User: The target is a DUF7344 domain-containing protein from Halobacteria, possibly just one domain of it: MKELQKISLSLNDSFEALSNSRRRRVILLISRSKEPIPASDLAREIAANENQIDPNQVTGKQRSRVYIALIQSHLGLLDGLGVVEFDERAKLVAETDNTQPLANYIELLRRNCNVERGGT
The starting binder is a nanobody: QVQLQESGGGLVQAGGSLRLSCAASGSTFGIDSWGWYRQAPGKQREFVAISGYTLTHYAGSVKGRFTISRDNAKNTVYLQMNSLEPEDTAVYYCNVLREDRQYWGQGTQVTVSA

Structure prediction before any mutation:
């Protein structure tokens, strides 16, 4: 396996993956999981985080808004960059070799950045 | 609405092989993914393998030794377990994801003796 190094993202691809709060949250959630995660579960966790509530308090409306964004945009983008694997028909998301390194960068950046949300 | 029946469990010596089967019946149209989970005595149920439409994923502890496969015509998923070790001893459960709902089988016992 020495002859094939871990897939390295270009700097531009890395910034593209990390430039959206929902995409960053997907990367973190997938990096912490031992198994593929359904897109609906990702949507619930992200909605909980955005609204600062427990996942069991997330309303159907809150979850659906995030779910639509994940299905129509973010998961396909992350899959195309090799950051996660997205099975569009099964609606399952799994890690790749790039997931954990990017999750580590997100954690480092969070510790050094002032604002995760705009001025609230 | 989906009923799952596992089979193929049993007693095997370390280093041996077993093949588990899980047949689905009932409302099987639109199954999104098939999975295998296991639960050892006194432990929480843990993920083993999953097969979606294009995705196949394994737990790290079984990667390279276990293979999930399926026969869509028979609505059946399989788990080929090679190089079995005593720590693989558990009840193995079939899981199906359909329309955001999970369905579980009753489990089949796998016992690996040293």
């Amino acid at each position: 396996m020495k002859e094939l190094q871990k897939i390295s993202l270009s700097l531009n691809d890395s910034f593209e993956a990390l430039s959206n709060s929902r995409r960053r949250r997907v990367i973190l959630l997938i990096s912490r999981s031992k198994e593929p995660i359904p897109a609906s579960d990702l949507a619930r966790e992200i909605a909980a985080n955005e609204n600062q509530i427990d996942p069991n308090q997330v309303t159907g409306k809150q979850r659906s808004r995030v779910y639509i964004a994940l299905i129509q945009s973010h998961l396909g983008l992350l899959d195309g960059l090799g950051v996660v694997e997205f099975d569009e028909r099964a609606k399952l998301v799994a890690e790749t070799d790039n997931t954990q390194p990017l999750a580590n960068y997100i954690e480092l950046l969070r510790r050094n950045c002032n604002v995760e949300r705009g001025g609230t | 609405q989906v009923q799952l029946q596992e089979s193929g469990g049993g007693l095997v010596q370390a280093g041996g092989s077993l093949r588990l089967s899980c047949a689905a019946s009932g409302s099987t149209f639109g199954i999104d993914s098939w999975g295998w989970y296991r639960q050892a005595p006194g432990k929480q149920r843990e993920f083993v393998a999953i097969s979606g439409y294009t995705l196949t994923h394994y737990a790290g502890s079984v990667k390279g030794r276990f293979t999930i496969s399926r026969d869509n015509a028979k609505n059946t998923v399989y788990l080929q377990m090679n190089s079995l070790e005593p720590e693989d001893t558990a009840v193995y459960y079939c899981n199906v994801l359909r329309e955001d709902r999970q369905y579980w089988g009753q489990g089949t016992q796998v016992t690996v003796s040293a």
Where do they meet?

Advisor: All structures and binding outcomes here are computed, not measured. Numbering is sequential along each chain rather than following an antibody scheme.

The site combines target loop residues such as E35, P36, R89 and A90 with the strand residues E85, D87, L92 and A94. In the binder's CDR2, Y53, T54 and L55 form backbone hydrogen bonds with target D87, while I50 and H57 lie against target P36. The binder's framework residues Y37 and F47 meet target E35, and its CDR1 residue D32 rests on target A90.

User: What does the binder substitution T54H do?

Advisor: It comes out behind the starting design in the prediction. T54 makes a backbone hydrogen bond to target D87, whereas the histidine variant has no reliable pose. A bulky ring may be awkward so close to that bond.

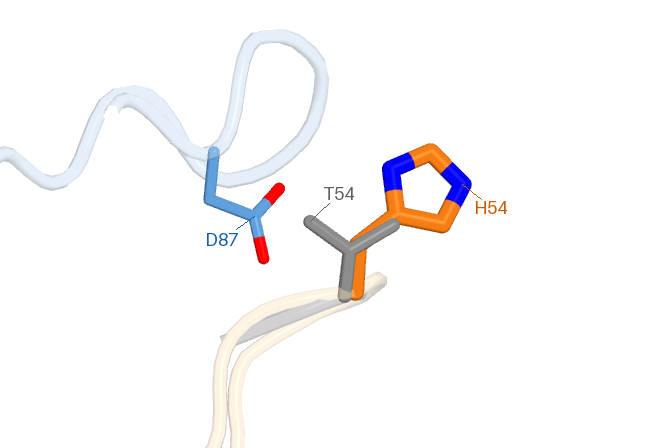
Binder T54H beside target D87, with the old side chain gray, the new one orange and target residues blue. Each close-up shows one of several predicted models, with close polar atoms joined by dashes; the text goes by what most predictions agree on, which may be fewer bonds.

User: And L97Y, in CDR3?

Advisor: This variant is superior by the score and becomes the running best. Leucine only grazes target A90 and L92, while tyrosine packs against target P38. Aromatic rings sit well on proline, which plausibly explains the gain.

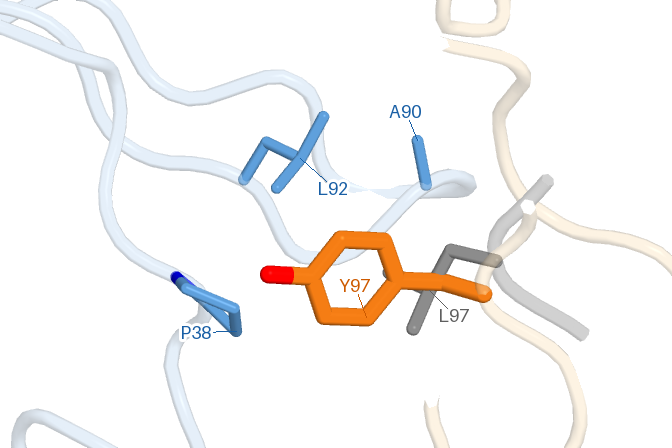
Binder L97Y with target P38, A90 and L92.

User: With Y97 in place, how does G52Y fare?

Advisor: It falls far behind in the prediction. This CDR2 glycine lightly brushes target D87 and A90, and with tyrosine no dependable pose emerges. There is probably too little room for a ring, or the loop needs glycine's flexibility.

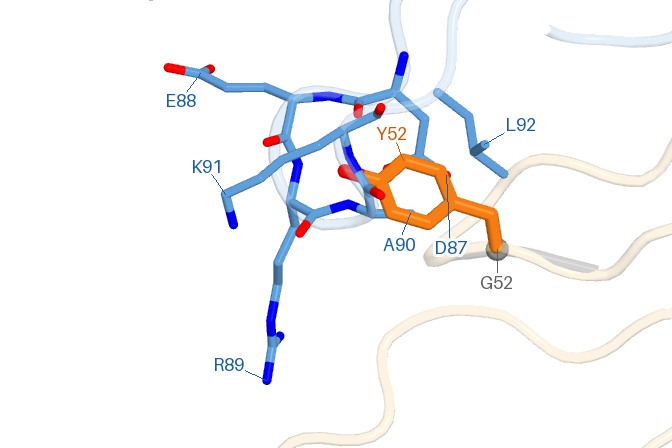
Binder G52Y overlaid on the earlier design's pose, with target D87, E88, R89, A90, K91 and L92.

User: What about T54S?

Advisor: It is about level by the score, so T54 stays. In the running best, threonine bonds to target D87 through both backbone and side chain. Serine keeps only the backbone bond, suggesting that the side-chain bond adds little.

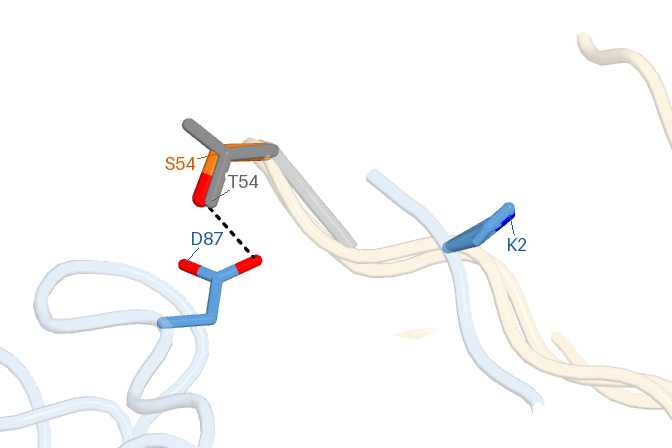
Binder T54S with target K2 and D87.

User: Next door, what does L55K do?

Advisor: The variant is far inferior by the score. L55 lies across target E85, D87 and A94 and makes a backbone hydrogen bond to D87. Lysine yields no trustworthy pose, so a positive charge apparently cannot replace that packing, despite the acidic neighbours.

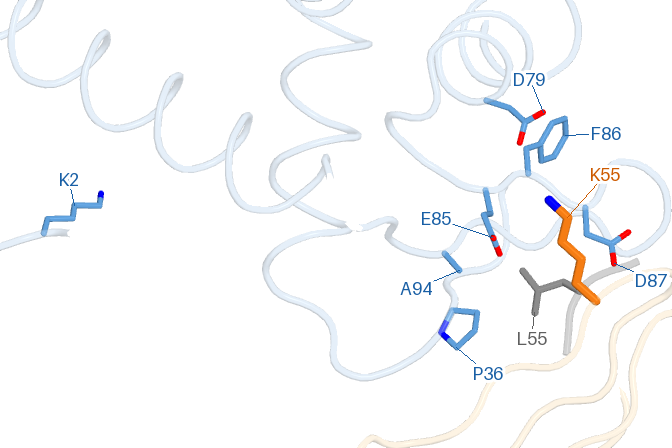
Binder L55K with target residues including E85, D87 and A94.

User: And L55F?

Advisor: It also comes out far behind in the prediction. Phenylalanine is nonpolar like leucine, but leucine's fit on the target strands gives way to an uncertain pose. Hydrophobicity alone seems insufficient here.

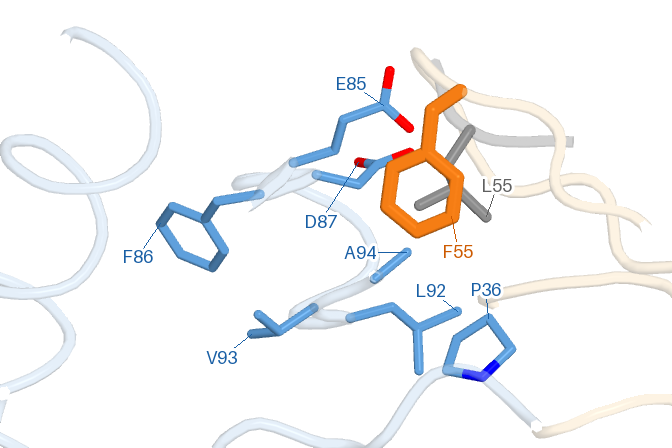
Binder L55F with target residues including E85, D87, L92 and A94.

User: What happens with Y97G?

Advisor: By the score it is inferior to the running best. Tyrosine covers target P38, while glycine makes no lasting contact with the target. That supports the idea that the ring's packing contributes.

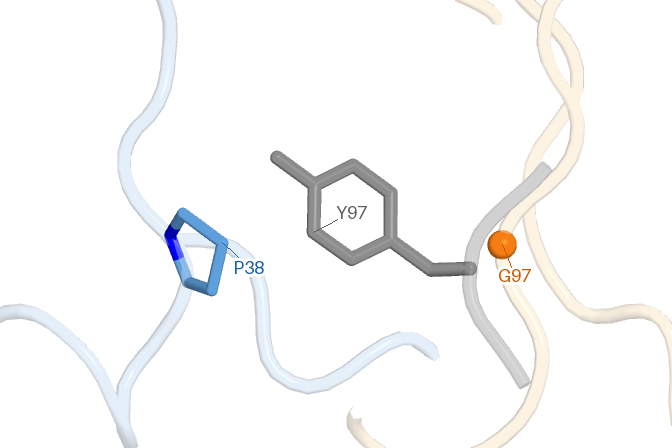
Binder Y97G with target P38.

User: How does L55N compare?

Advisor: The prediction puts it far behind. Asparagine is close to leucine in size but polar, and the variant has no convincing pose. It is probably a poor substitute for leucine's nonpolar surface against target E85, D87 and A94.

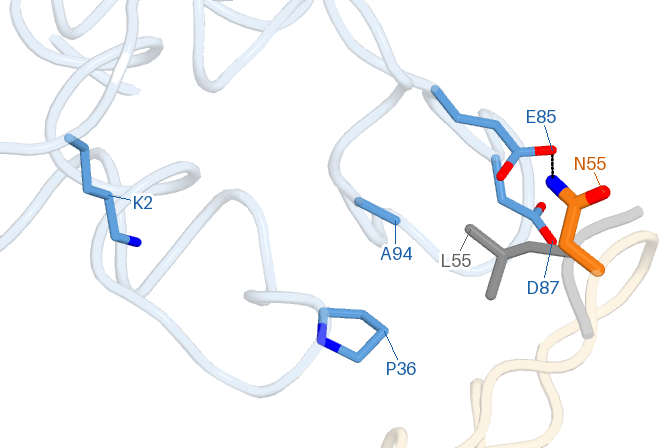
Binder L55N with target residues including E85, D87 and A94.

User: In CDR1, what about D32Q?

Advisor: It comes out ahead in the prediction and joins Y97 in the running best. Aspartate simply rests on target A90. Glutamine keeps that contact and adds a hydrogen bond to the A90 backbone. It is longer and, unlike aspartate, can donate a hydrogen bond, which likely suits this loop.

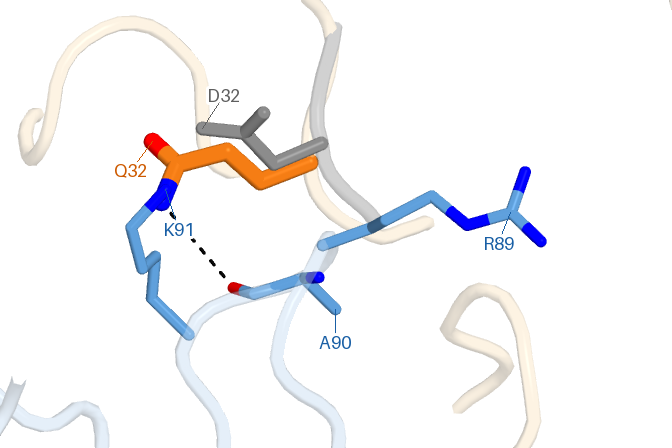
Binder D32Q with target R89, A90 and K91.

User: And I50Y, in CDR2?

Advisor: That variant is inferior by the score, by a wide margin. Both side chains pack against target P36 and L92, but binder D100, in CDR3, loses its contact with target S40. The larger ring may shift how the binder sits, though the contacts do not fully explain so large a drop.

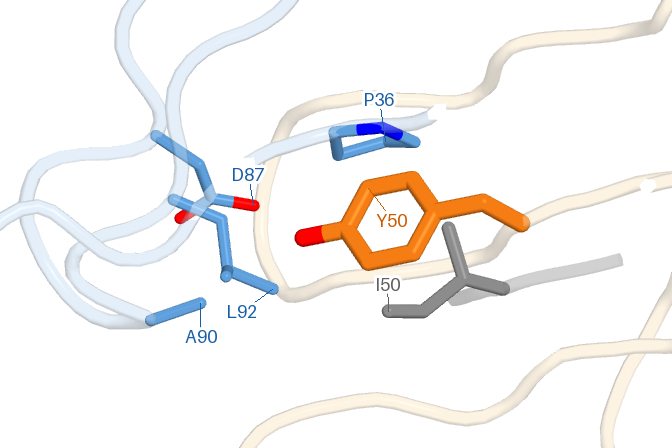
Binder I50Y with target P36, D87, A90 and L92.

User: What does L55Y give?

Advisor: It roughly ties in the prediction, so L55 stays. Tyrosine keeps the backbone bond to target D87 and the packing on E85 and D87, trades A94 for F86, and hydrogen-bonds to target D79. Binder H57 gains contact with target E85 and A94, while binder T54 swaps its side-chain bond to D87 for packing. Since phenylalanine fares so poorly, the hydroxyl reaching D79 may be what makes a ring tolerable.

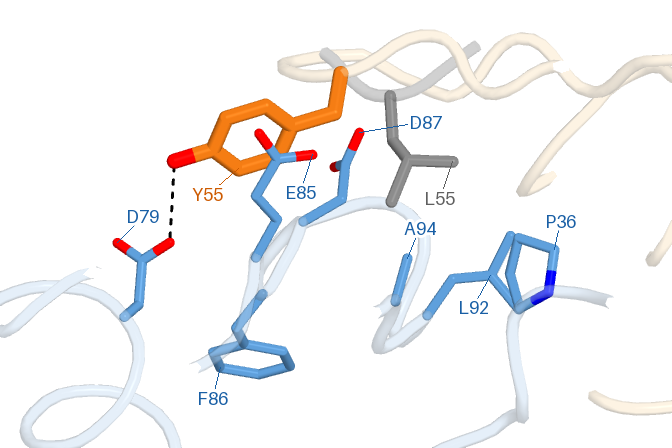
Binder L55Y with target residues including D79, E85, F86 and D87.

User: And Y97F?

Advisor: There is little difference by the score, and Y97 is kept. Either ring packs on target P38. Binder H57 picks up target A94, and binder D100 loses target S40. At position 97, the ring seems to matter more than the hydroxyl.

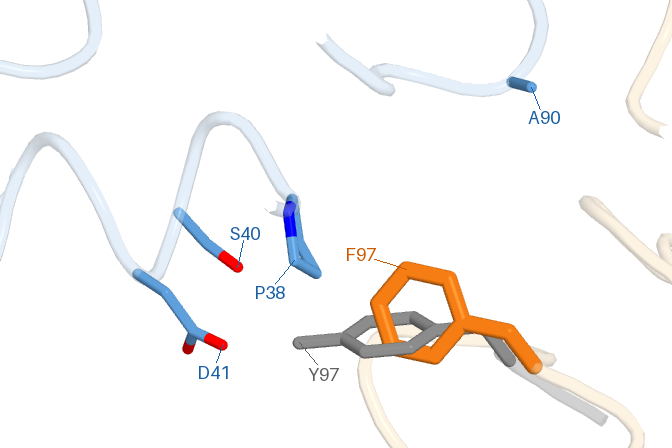
Binder Y97F with target P38, S40, D41 and A90.

User: How about L55E?

Advisor: It lands far behind in the prediction. Leucine packs among target E85, D87 and A94, whereas the glutamate variant cannot be placed with confidence. Repulsion from the acidic residues could add to the cost of removing leucine.

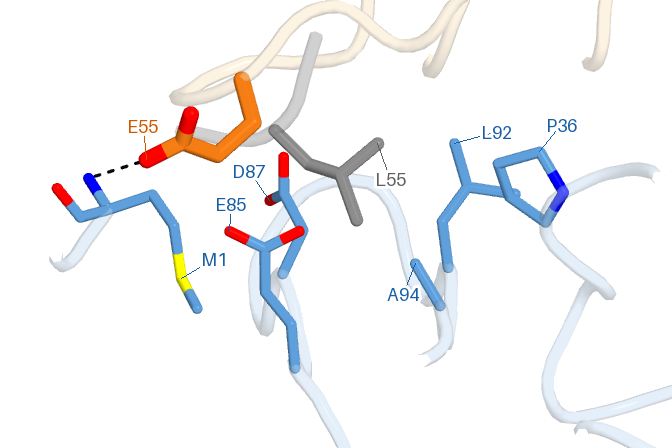
Binder L55E with target residues including E85, D87 and A94.

User: What is the result for T54Y?

Advisor: It is inferior by the score. Tyrosine keeps the backbone bond to target D87 and replaces threonine's side-chain bond with packing. Serine loses that same bond without penalty, so bulk is the likelier problem, as with histidine.

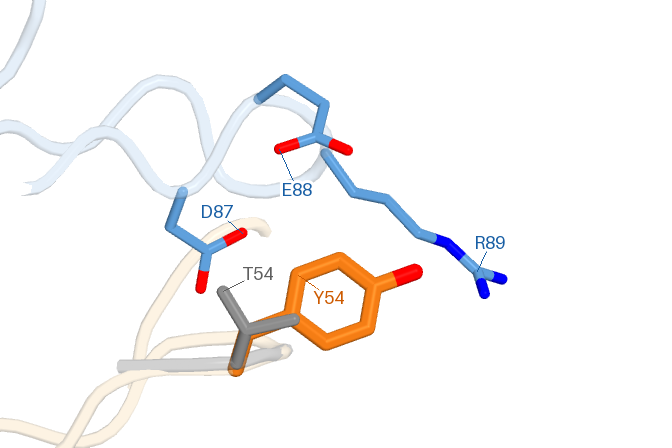
Binder T54Y with target D87, E88 and R89.

User: And H57V, further along CDR2?

Advisor: This one comes out ahead in the prediction and becomes the running best, carrying Q32 and Y97 with it. Histidine and valine both touch target P36, but binder L55 now also reaches target L92. A compact nonpolar side chain may suit the proline and let CDR2 settle more closely.

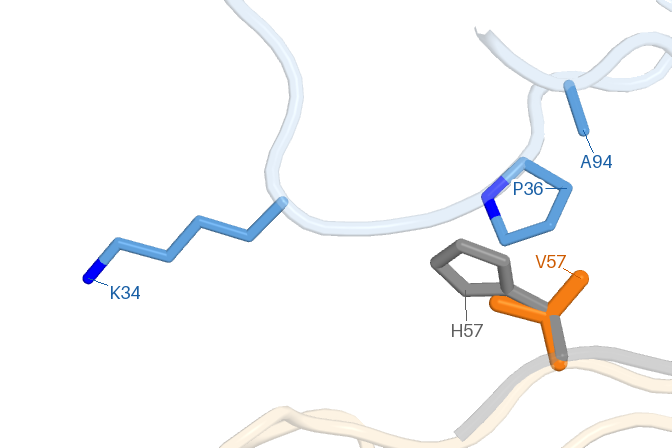
Binder H57V with target K34, P36 and A94.

User: What if Y97L restores the original leucine?

Advisor: The variant is inferior by the score. In the running best, Y97 packs on target P38 and also hydrogen-bonds to target D41, and leucine keeps only the packing. Binder I50 loses target L92, while binder F47 gains target K34 and binder L55 gains target P36. Given phenylalanine's earlier tie, the missing ring may matter more than the missing bond.

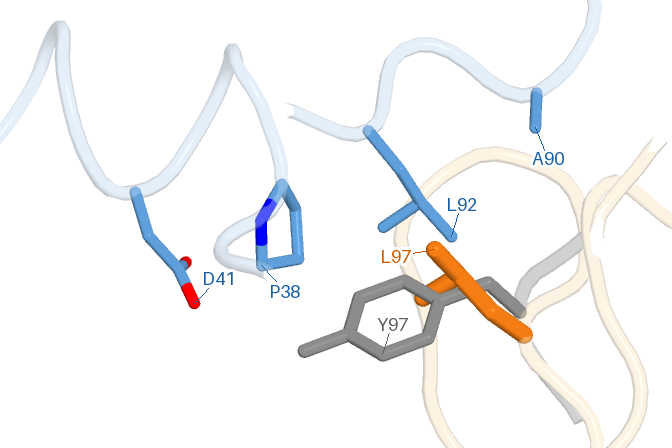
Binder Y97L with target P38, D41, A90 and L92.

User: What does Q32A do?

Advisor: It comes out far behind in the prediction. Glutamine packs on target A90 and bonds to its backbone, while alanine holds no stable contact. Binder I50, Y53 and D100 also lose their contacts with target L92, A90 and S40, respectively. Q32 therefore appears to steady the wider interface.

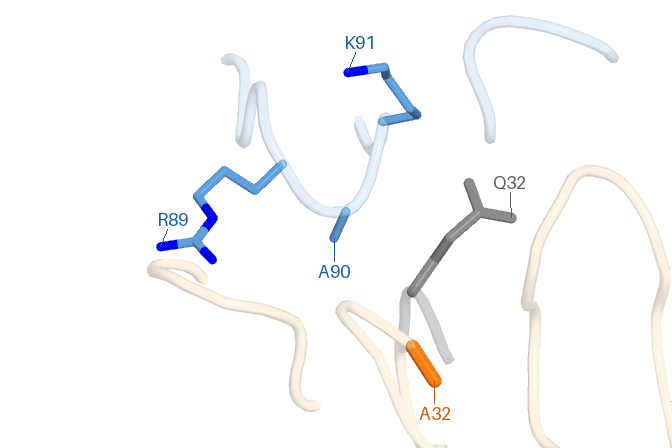
Binder Q32A with target R89, A90 and K91.

User: Which design is best overall?

Advisor: D32Q+H57V+L97Y, which is far superior to the start by the score and has a confidently predicted interface. Its sequence is: QVQLQESGGGLVQAGGSLRLSCAASGSTFGIQSWGWYRQAPGKQREFVAISGYTLTVYAGSVKGRFTISRDNAKNTVYLQMNSLEPEDTAVYYCNVYREDRQYWGQGTQVTVSA

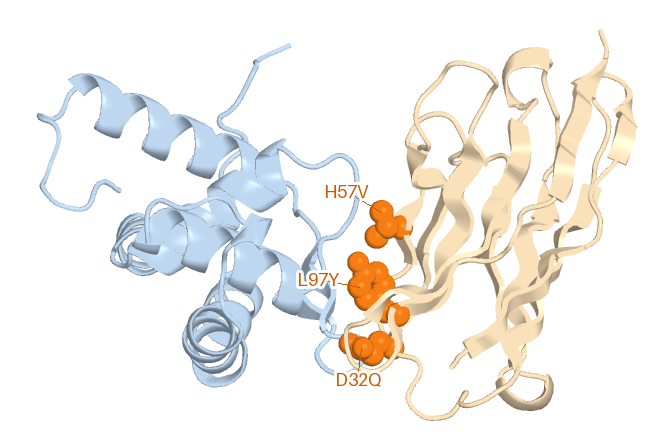
The whole final complex, with the target pale blue, the binder pale orange and side chains that differ from the start as orange spheres.

User: So what does this target want from a binder?

Advisor: The predictions favor a CDR2 whose backbone at 53, 54 and 55 hydrogen-bonds to target D87, with glycine at 52 and a small threonine or serine at 54. Binder position 55 suits leucine against target E85, D87, L92 and A94, with tyrosine the only tested alternative that keeps pace. Compact nonpolar I50 and V57 suit target P36.

Around that core, they favor glutamine at binder position 32 to bond with the target A90 backbone, and an aromatic ring at 97 over target P38. Binder Y37 and F47 on target E35, and binder D100 on target S40, complete the modelled interface, though no variant substitutes them.

The substitutions to avoid, by these predictions, are tyrosine at 50 or 52, bulky rings at 54, lysine, glutamate, asparagine or phenylalanine at 55, alanine at 32, and glycine or leucine at 97.